A nanobody against a Chromobacterium thioredoxin family protein

The starting design was a 126-residue nanobody that met its target, a thioredoxin family protein from Chromobacterium, mainly through CDR3. All structures and binding effects described here were predicted by computer, and none was measured in the laboratory.

Target: MKNKIDGVGVEVVKFSTSWCGPCKSYAPVFQKAAEALLGDYSFAEVLPEDVDFRSYGVANVPTTIVFVDGFEQGRKQGAMMTTEQIKQFVEASL

Starting nanobody: QVQLQESGGGLVQAGGSLRLSCAASGSISSFNVMGWYRQAPGKEREFVAGINHVGITNYADSVKGRFTISRDNAKNTVYLQMNSLKPEDTAVYYCAVRELFRGAGGLSRGPGADYWGQGTQVTVSS

Here is the predicted structure of the unmutated complex.
């Protein structure tokens, strides 16, 4: 995978559950952002089955965290309603 | 499956130094962050230092200037040089490894796997 930033790159990670109403509303918007920003950032989804959310300090879902070079640079609780909101959040975290 | 083996803990006088090592065995992605966390009795585990696979580092404010993290990628081993130790540094130190998320042209699912060592005790006497 190629990233646009020197170093290791940018990870945009959605922490969610399969049974959360706001998570269900957020999923298609997040998917659309991942497709629209193809090649710029690495997008991922993490469920409670994958990792202990407490290790990341995630108490509420959905939560979106931006990692730069493997280290957290920003987070936002709650669903974002548009791909532009996601893009702006990611850029503000860089 | 990854196993982490810490070593180098012990008892040291305030102002002294210790060097922790953590070797990772098993199959891990070459794209990772290795690091150290610590937990004192009755307190929550806290981040100490991390280093990614290309050598970029991050430190907790409480240890900046006193601790230095480094890694040997050929050995999958991370080191923590701890200088100017204080009684407040007394804790069980845990090695941790996180594999980076790598999307291949879209949204990926996990793993973001977290692996943890069993911990090594560091005790700093006054």
């Amino acid at each position: 995978m190629k990233n646009k930033i020197d170093g290791v790159g940018v990870e945009v990670v959605k922490f969610s559950t399969s049974w959360c109403g706001p998570c269900k509303s957020y999923a298609p918007v997040f998917q659309k952002a991942a497709e629209a920003l193809l090649g710029d950032y690495s997008f991922a989804e993490v469920l409670p089955e994958d990792v202990d959310f407490r290790s990341y300090g995630v108490a509420n879902v959905p939560t979106t965290i931006v990692f730069v070079d493997g280290f957290e640079q920003g987070r936002k609780q709650g669903a974002m309603m548009t791909t532009e909101q996601i893009k702006q959040f990611v850029e503000a975290s860089l | 499956q990854v196993q982490l083996q810490e070593s180098g803990g012990g008892l040291v006088q305030a102002g002294g130094s210790l060097r922790l090592s953590c070797a990772a065995s098993g199959s891990i992605s070459s794209f990772n962050v290795m690091g150290w966390y610590r937990q004192a009795p009755g307190k929550e585990r806290e981040f100490v230092a991390g280093i990614n696979h290309v050598g970029i580092t991050n430190y907790a404010d409480s240890v900046k200037g006193r601790f230095t993290i480094s890694r040997d990628n050929a050995k999958n081993t991370v080191y923590l040089q701890m200088n100017s130790l204080k009684p407040e540094d007394t804790a069980v130190y845990y090695c941790a490894v996180r594999e980076l998320f790598r999307g291949a042209g879209g949204l990926s699912r996990g793993p973001g796997a977290d692996y943890w060592g069993q911990g090594t005790q560091v005790t700093v006497s006054s």

Residues are numbered sequentially along each chain, without an antibody numbering scheme. In CDR3, Arg98 and Arg109 formed salt bridges with the target's Glu11 and Asp50. Phe101 and Leu107 lay on largely nonpolar patches, while Ser108 and Gly110 paired with the backbone of the target strand spanning Phe43 to Glu45. CDR1 and CDR2 lay mostly against the target's Asp69 to Phe71. Each round made one or two swaps in the parent sequence, the best design up to that point, and was compared with it.

Round 1 combined Val33Ile in CDR1 with Pro111His in CDR3 and was predicted to bind worse. Val33 had rested on the target's Gly70 and Phe71, while Pro111 had no persistent contact. The variant could not be placed reliably, so contacts offered no explanation, and the parent sequence stood.

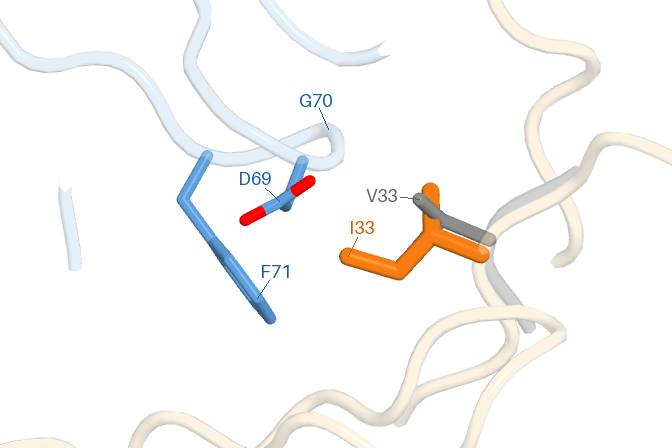
Val33Ile beside the target's Asp69, Gly70 and Phe71, with the old side chain gray, the new one orange and target residues blue. The close-ups each come from a single predicted structure, whose polar contacts are dashed; the description keeps to bonds found in a majority of the models.

Round 2 made Gly106Val and Asp114His in CDR3, and the modelled interface improved greatly. Gly106 had only grazed the target, whereas valine packed against its Ala34, Glu35 and Leu38. Asp114 had been similarly marginal, but histidine lay against the target's Ser55 and Tyr56 and made a backbone hydrogen bond to Ser55. The binder's Gly112 and Trp116 also gained hydrogen bonds there. Covering two helical patches, and removing a negative charge near an acidic surface, could both have helped. The swaps were carried forward together, their shares unknown.

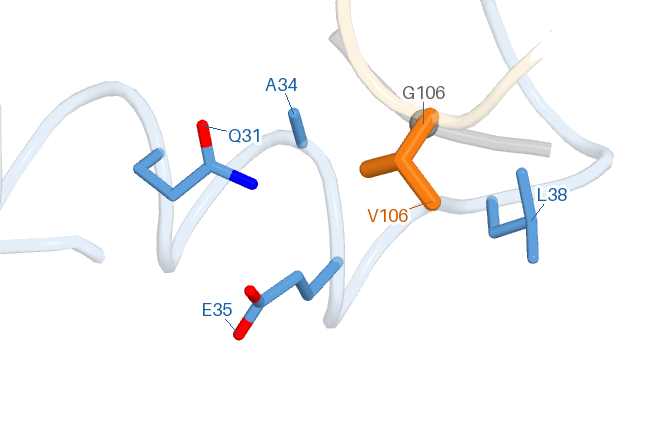
Gly106Val with the target's Gln31, Ala34, Glu35 and Leu38.

In round 3, Arg102Phe with Leu107Tyr was predicted to be deleterious and was dropped. Position 102 had no lasting contact with either side chain. Tyr107 gained a hydrogen bond to the target's Gln31 but lost leucine's packing on Phe43, and the binder's Ser108 lost a hydrogen bond to that residue. The ring may have been too bulky to sit beside the strand.

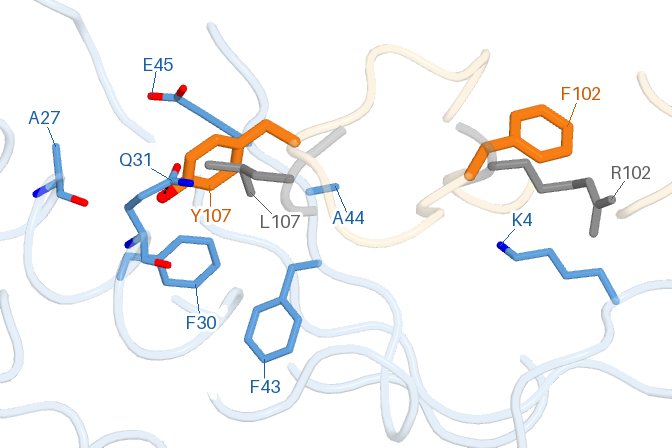
Leu107Tyr and Arg102Phe, with target residues including Phe30, Gln31, Phe43 and Glu45.

Round 4 paired Val33Ile with Gly112Pro, and the modelled interface deteriorated sharply. Ile33 touched the same target residues as valine. Pro112 packed on the target's Val46 and Tyr56 but gave up glycine's backbone hydrogen bond to Tyr56, and the binder's Trp116 lost its bond to the target's Ser55. Proline has no amide hydrogen and restricts the backbone, making it the likelier cause, though it was not tested alone. Neither swap was kept.

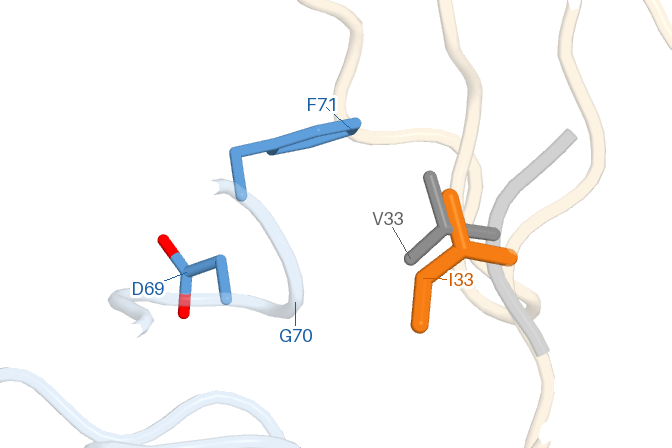
Val33Ile against the target's Asp69, Gly70 and Phe71.

Val33Ile and Leu100Ile, in round 5, were predicted to bind worse and were set aside. Ile33 again added no new partner, while position 100 exchanged packing on the target's Glu11 for Gly70. Branching nearer the backbone may have redirected that side chain, but the two effects could not be separated.

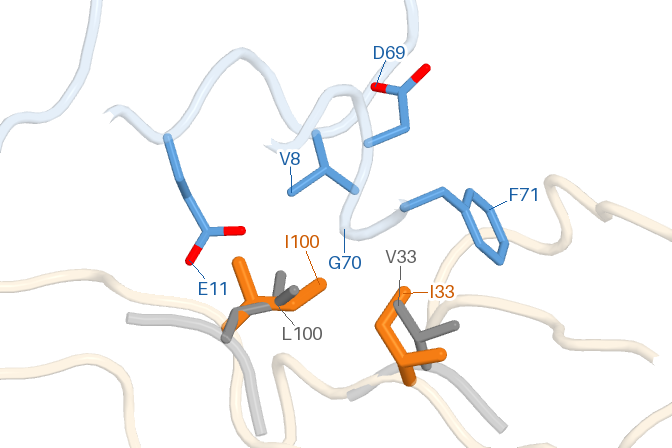
Val33Ile and Leu100Ile with the target's Val8, Glu11 and Asp69 to Phe71.

Round 6 made Leu107Val alone, which was predicted to be beneficial. Valine retained leucine's contacts with the target's Phe30, Phe43, Ala44 and Glu45 and added Gln31. A compact side chain probably fitted better between helix and strand, consistent with the tyrosine result. The binder's Val106 lost contact with the target's Leu38, and its Arg109 lost a salt bridge to Glu49, yet this became the parent sequence.

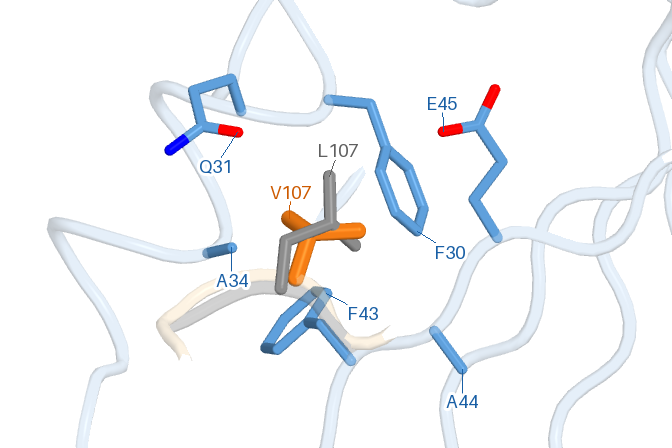
Leu107Val among the target's Phe30, Gln31, Ala34 and Phe43 to Glu45.

Round 7 introduced Arg98Met and Val107Leu, and was predicted to bind much worse. No dependable pose emerged. Restoring leucine undid a moderate gain, so the larger fall suggested a further cost at position 98. Arginine had bridged to the target's Glu11, packed on Tyr56 and Phe67, and hydrogen-bonded to the Gly70 backbone. Methionine could offer packing but neither polar interaction. The parent sequence was retained.

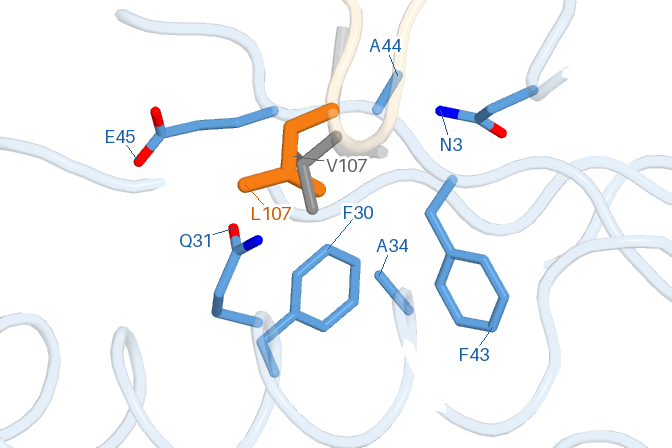
Val107Leu with target residues including Phe30, Gln31 and Phe43 to Glu45.

With Gly112Ser in round 8, the modelled interface deteriorated, and glycine stayed. The backbone hydrogen bond to the target's Tyr56 survived, so the contacts did not explain the loss. Taken with the proline variant, it suggested that this position needed glycine's small size or conformational freedom.

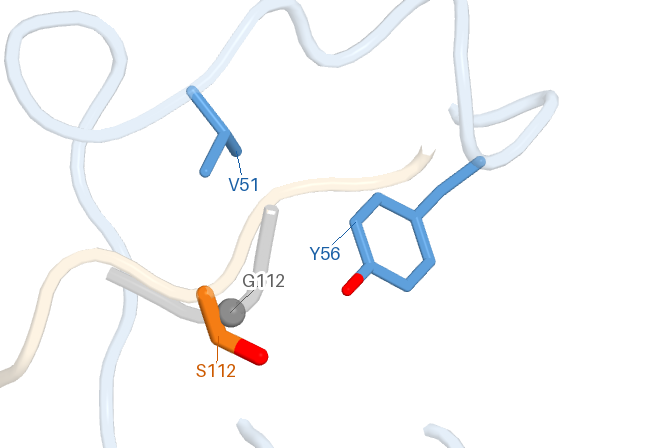
Gly112Ser near the target's Val51 and Tyr56.

Round 9 tried Pro111Lys, which was predicted to be neutral. Proline had only brushed the target's Asp50 and Val51, while lysine packed on Asp50. The binder's Arg109 regained its salt bridge to the target's Glu49, but Phe101 lost packing on Glu11. These changes may have offset each other, and the swap was not adopted.

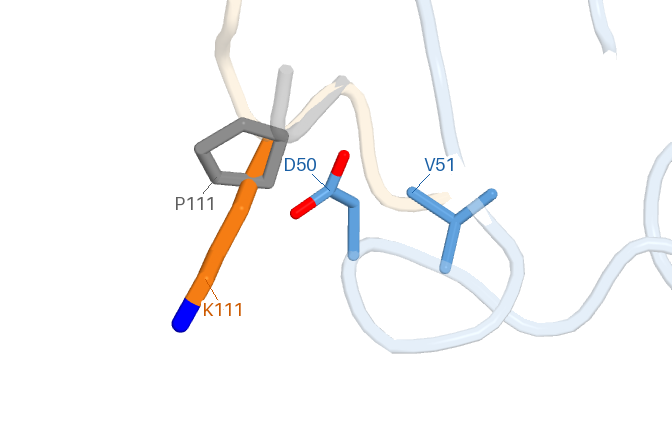
Pro111Lys beside the target's Asp50 and Val51.

Gly110Leu, in round 10, was predicted to bind worse and was discarded. Glycine had paired backbone to backbone with the target's Glu45. Leucine held no stable contact, and the neighbouring Arg109 lost packing on the target's Asp50. A large side chain probably kept the two backbones from approaching.

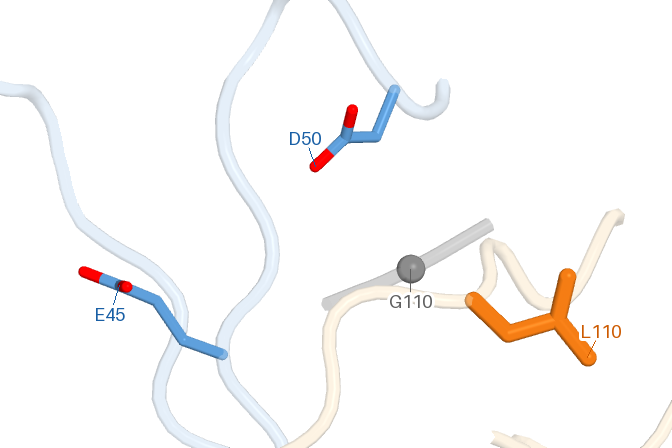
Gly110Leu with the target's Glu45 and Asp50.

Round 11 made Asn58Leu in CDR2, and the modelled interface was essentially unchanged. Both side chains lay on the target's Phe71. Extra hydrophobicity apparently bought little at this site, so asparagine remained.

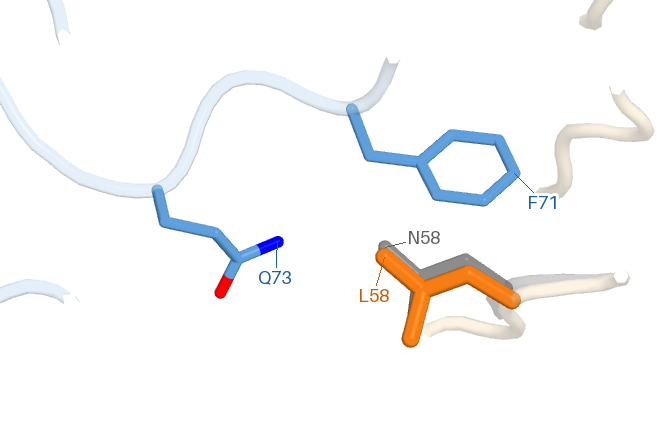
Asn58Leu next to the target's Phe71 and Gln73.

Round 12 combined Pro111Lys with Ala113Gly and was predicted to bind better. Lys111 again packed on the target's Asp50, and the binder's Arg109 again reached Glu49. Ala113 had skimmed the target's Val51 and Tyr56, glycine skimmed only Tyr56, and the binder's Phe101 and Arg109 shed some packing. Since lysine alone had been neutral, the gain pointed to Ala113Gly, at least alongside Lys111. The contacts did not account for it, though a more flexible loop may have settled more easily. Both swaps entered the parent sequence.

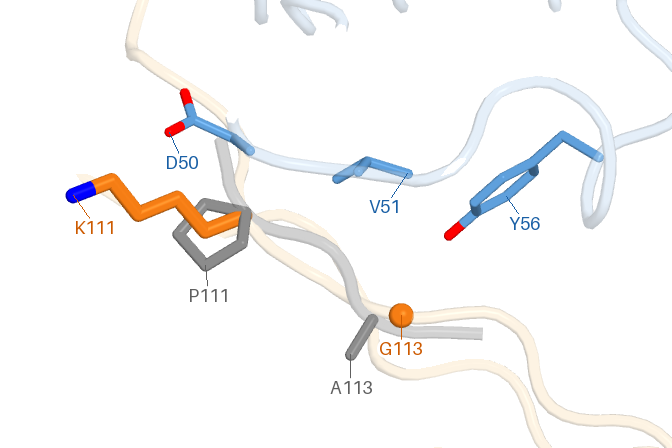
Pro111Lys and Ala113Gly with the target's Asp50, Val51 and Tyr56.

In round 13, Val106Asp with Arg109Tyr was predicted to be strongly deleterious. Valine's packing on the target's Ala34 and Glu35 disappeared, as did arginine's salt bridges to Glu49 and Asp50. Neither replacement found a lasting partner, the pose shifted, and the binder's Val107 lost much of its packing. Aspartate beside a glutamate and a neutral ring in place of a cation were both plausible causes, and neither was kept.

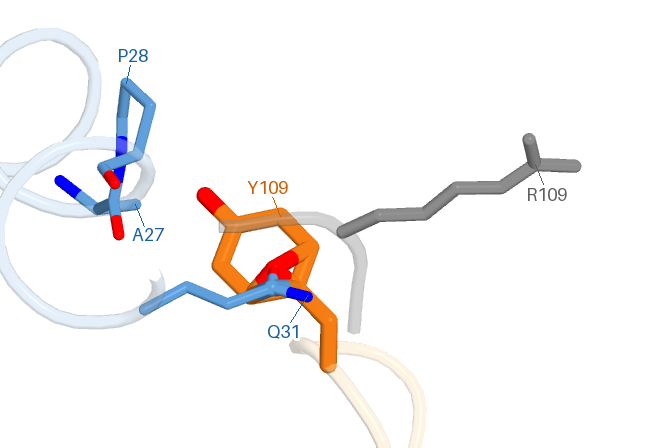
Arg109Tyr, with the old binder laid onto the new pose, near the target's Ala27, Pro28 and Gln31.

Round 14 brought Ile56Asn in CDR2 together with Arg98Tyr, and was predicted to bind far worse. Asn56 still lay on the target's Asp69, as isoleucine had. Tyr98 kept none of arginine's interactions, and the binder's Gly112 and His114 lost their backbone hydrogen bonds to the target's Tyr56 and Ser55. As with methionine, this suggested that Arg98 anchored the loop, although neither replacement was tested alone. The pair was dropped.

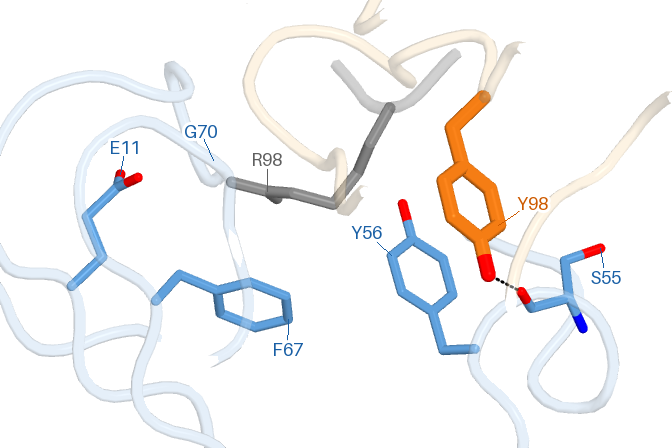
Arg98Tyr with the target's Glu11, Ser55, Tyr56, Phe67 and Gly70.

The CDR2 swap Val54Thr, in round 15, was predicted to be neutral and was not retained. Valine had only fleeting contact with the target's Asp6 and Val8, and threonine with Val8. Exchanging a methyl for a hydroxyl probably mattered little so far out on the rim.

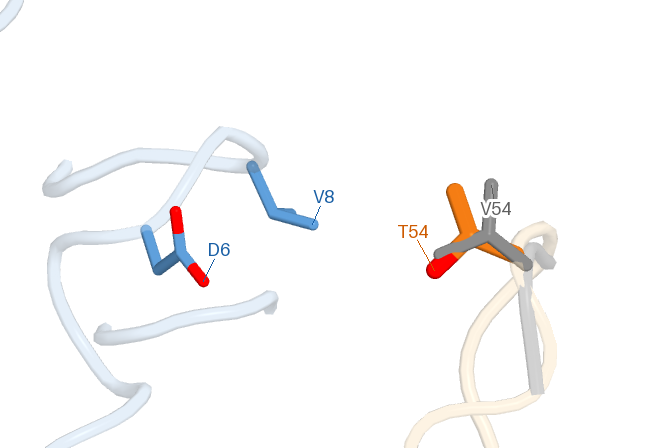
Val54Thr near the target's Asp6 and Val8.

Round 16 made Ser108Asn and Arg109Glu, and the modelled interface deteriorated severely. Ser108 had hydrogen-bonded to the backbone of the target's Phe43 and Glu45, and Arg109 had bridged to Glu49 and Asp50. Both positions disengaged, the pose moved, and the binder's Val106 left its helix. Glutamate was probably repelled by the acidic loop, while asparagine may have disturbed the strand pairing. The parent sequence stood.

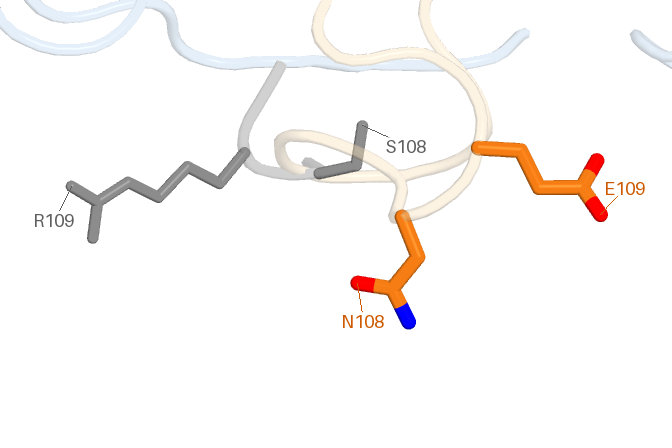
Ser108Asn and Arg109Glu, with the old binder laid onto the new pose and no target residue close enough to draw.

The best design overall came from round 12 and carried Gly106Val, Leu107Val, Pro111Lys, Ala113Gly and Asp114His. It was predicted to bind far better than the start, with a confidently modelled interface.

Final nanobody: QVQLQESGGGLVQAGGSLRLSCAASGSISSFNVMGWYRQAPGKEREFVAGINHVGITNYADSVKGRFTISRDNAKNTVYLQMNSLKPEDTAVYYCAVRELFRGAGVVSRGKGGHYWGQGTQVTVSS

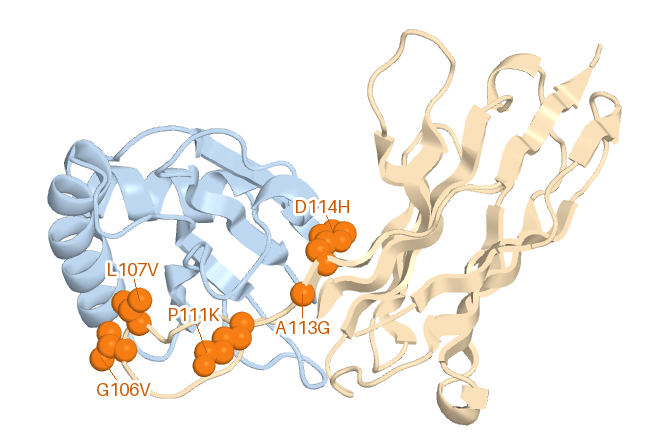
The whole final complex, target pale blue and binder pale orange, with side chains that differ from the start as orange spheres.

The predictions favored a binder that gripped this target through CDR3, with Arg98 facing the target's Glu11 and Arg109 facing its Glu49 and Asp50. They favored small branched hydrophobic residues between those anchors: Val106 on the target helix at Ala34 and Glu35, and Val107 between Phe30 and the Phe43 strand. Ser108 and Gly110 supplied backbone pairing, and His114 covered the target's Ser55 and Tyr56. Phe101, never varied, lay on the target's Val13, Phe15, Val46 and Tyr56. Glycine was preferred at binder positions 110 and 112, and at 113 alongside Lys111, whereas the swaps at 54 and 58 made little difference.

The predictions disfavored bulk at binder position 107 and side chains at 110 or 112. Variants that removed either anchoring arginine, added an acid at 106 or 109, or carried Ile33 also fared worse, though these always involved paired swaps. Overall, the modelled target preferred positive charge at its acidic sites, compact packing, and a loop free to lay its backbone close to the surface.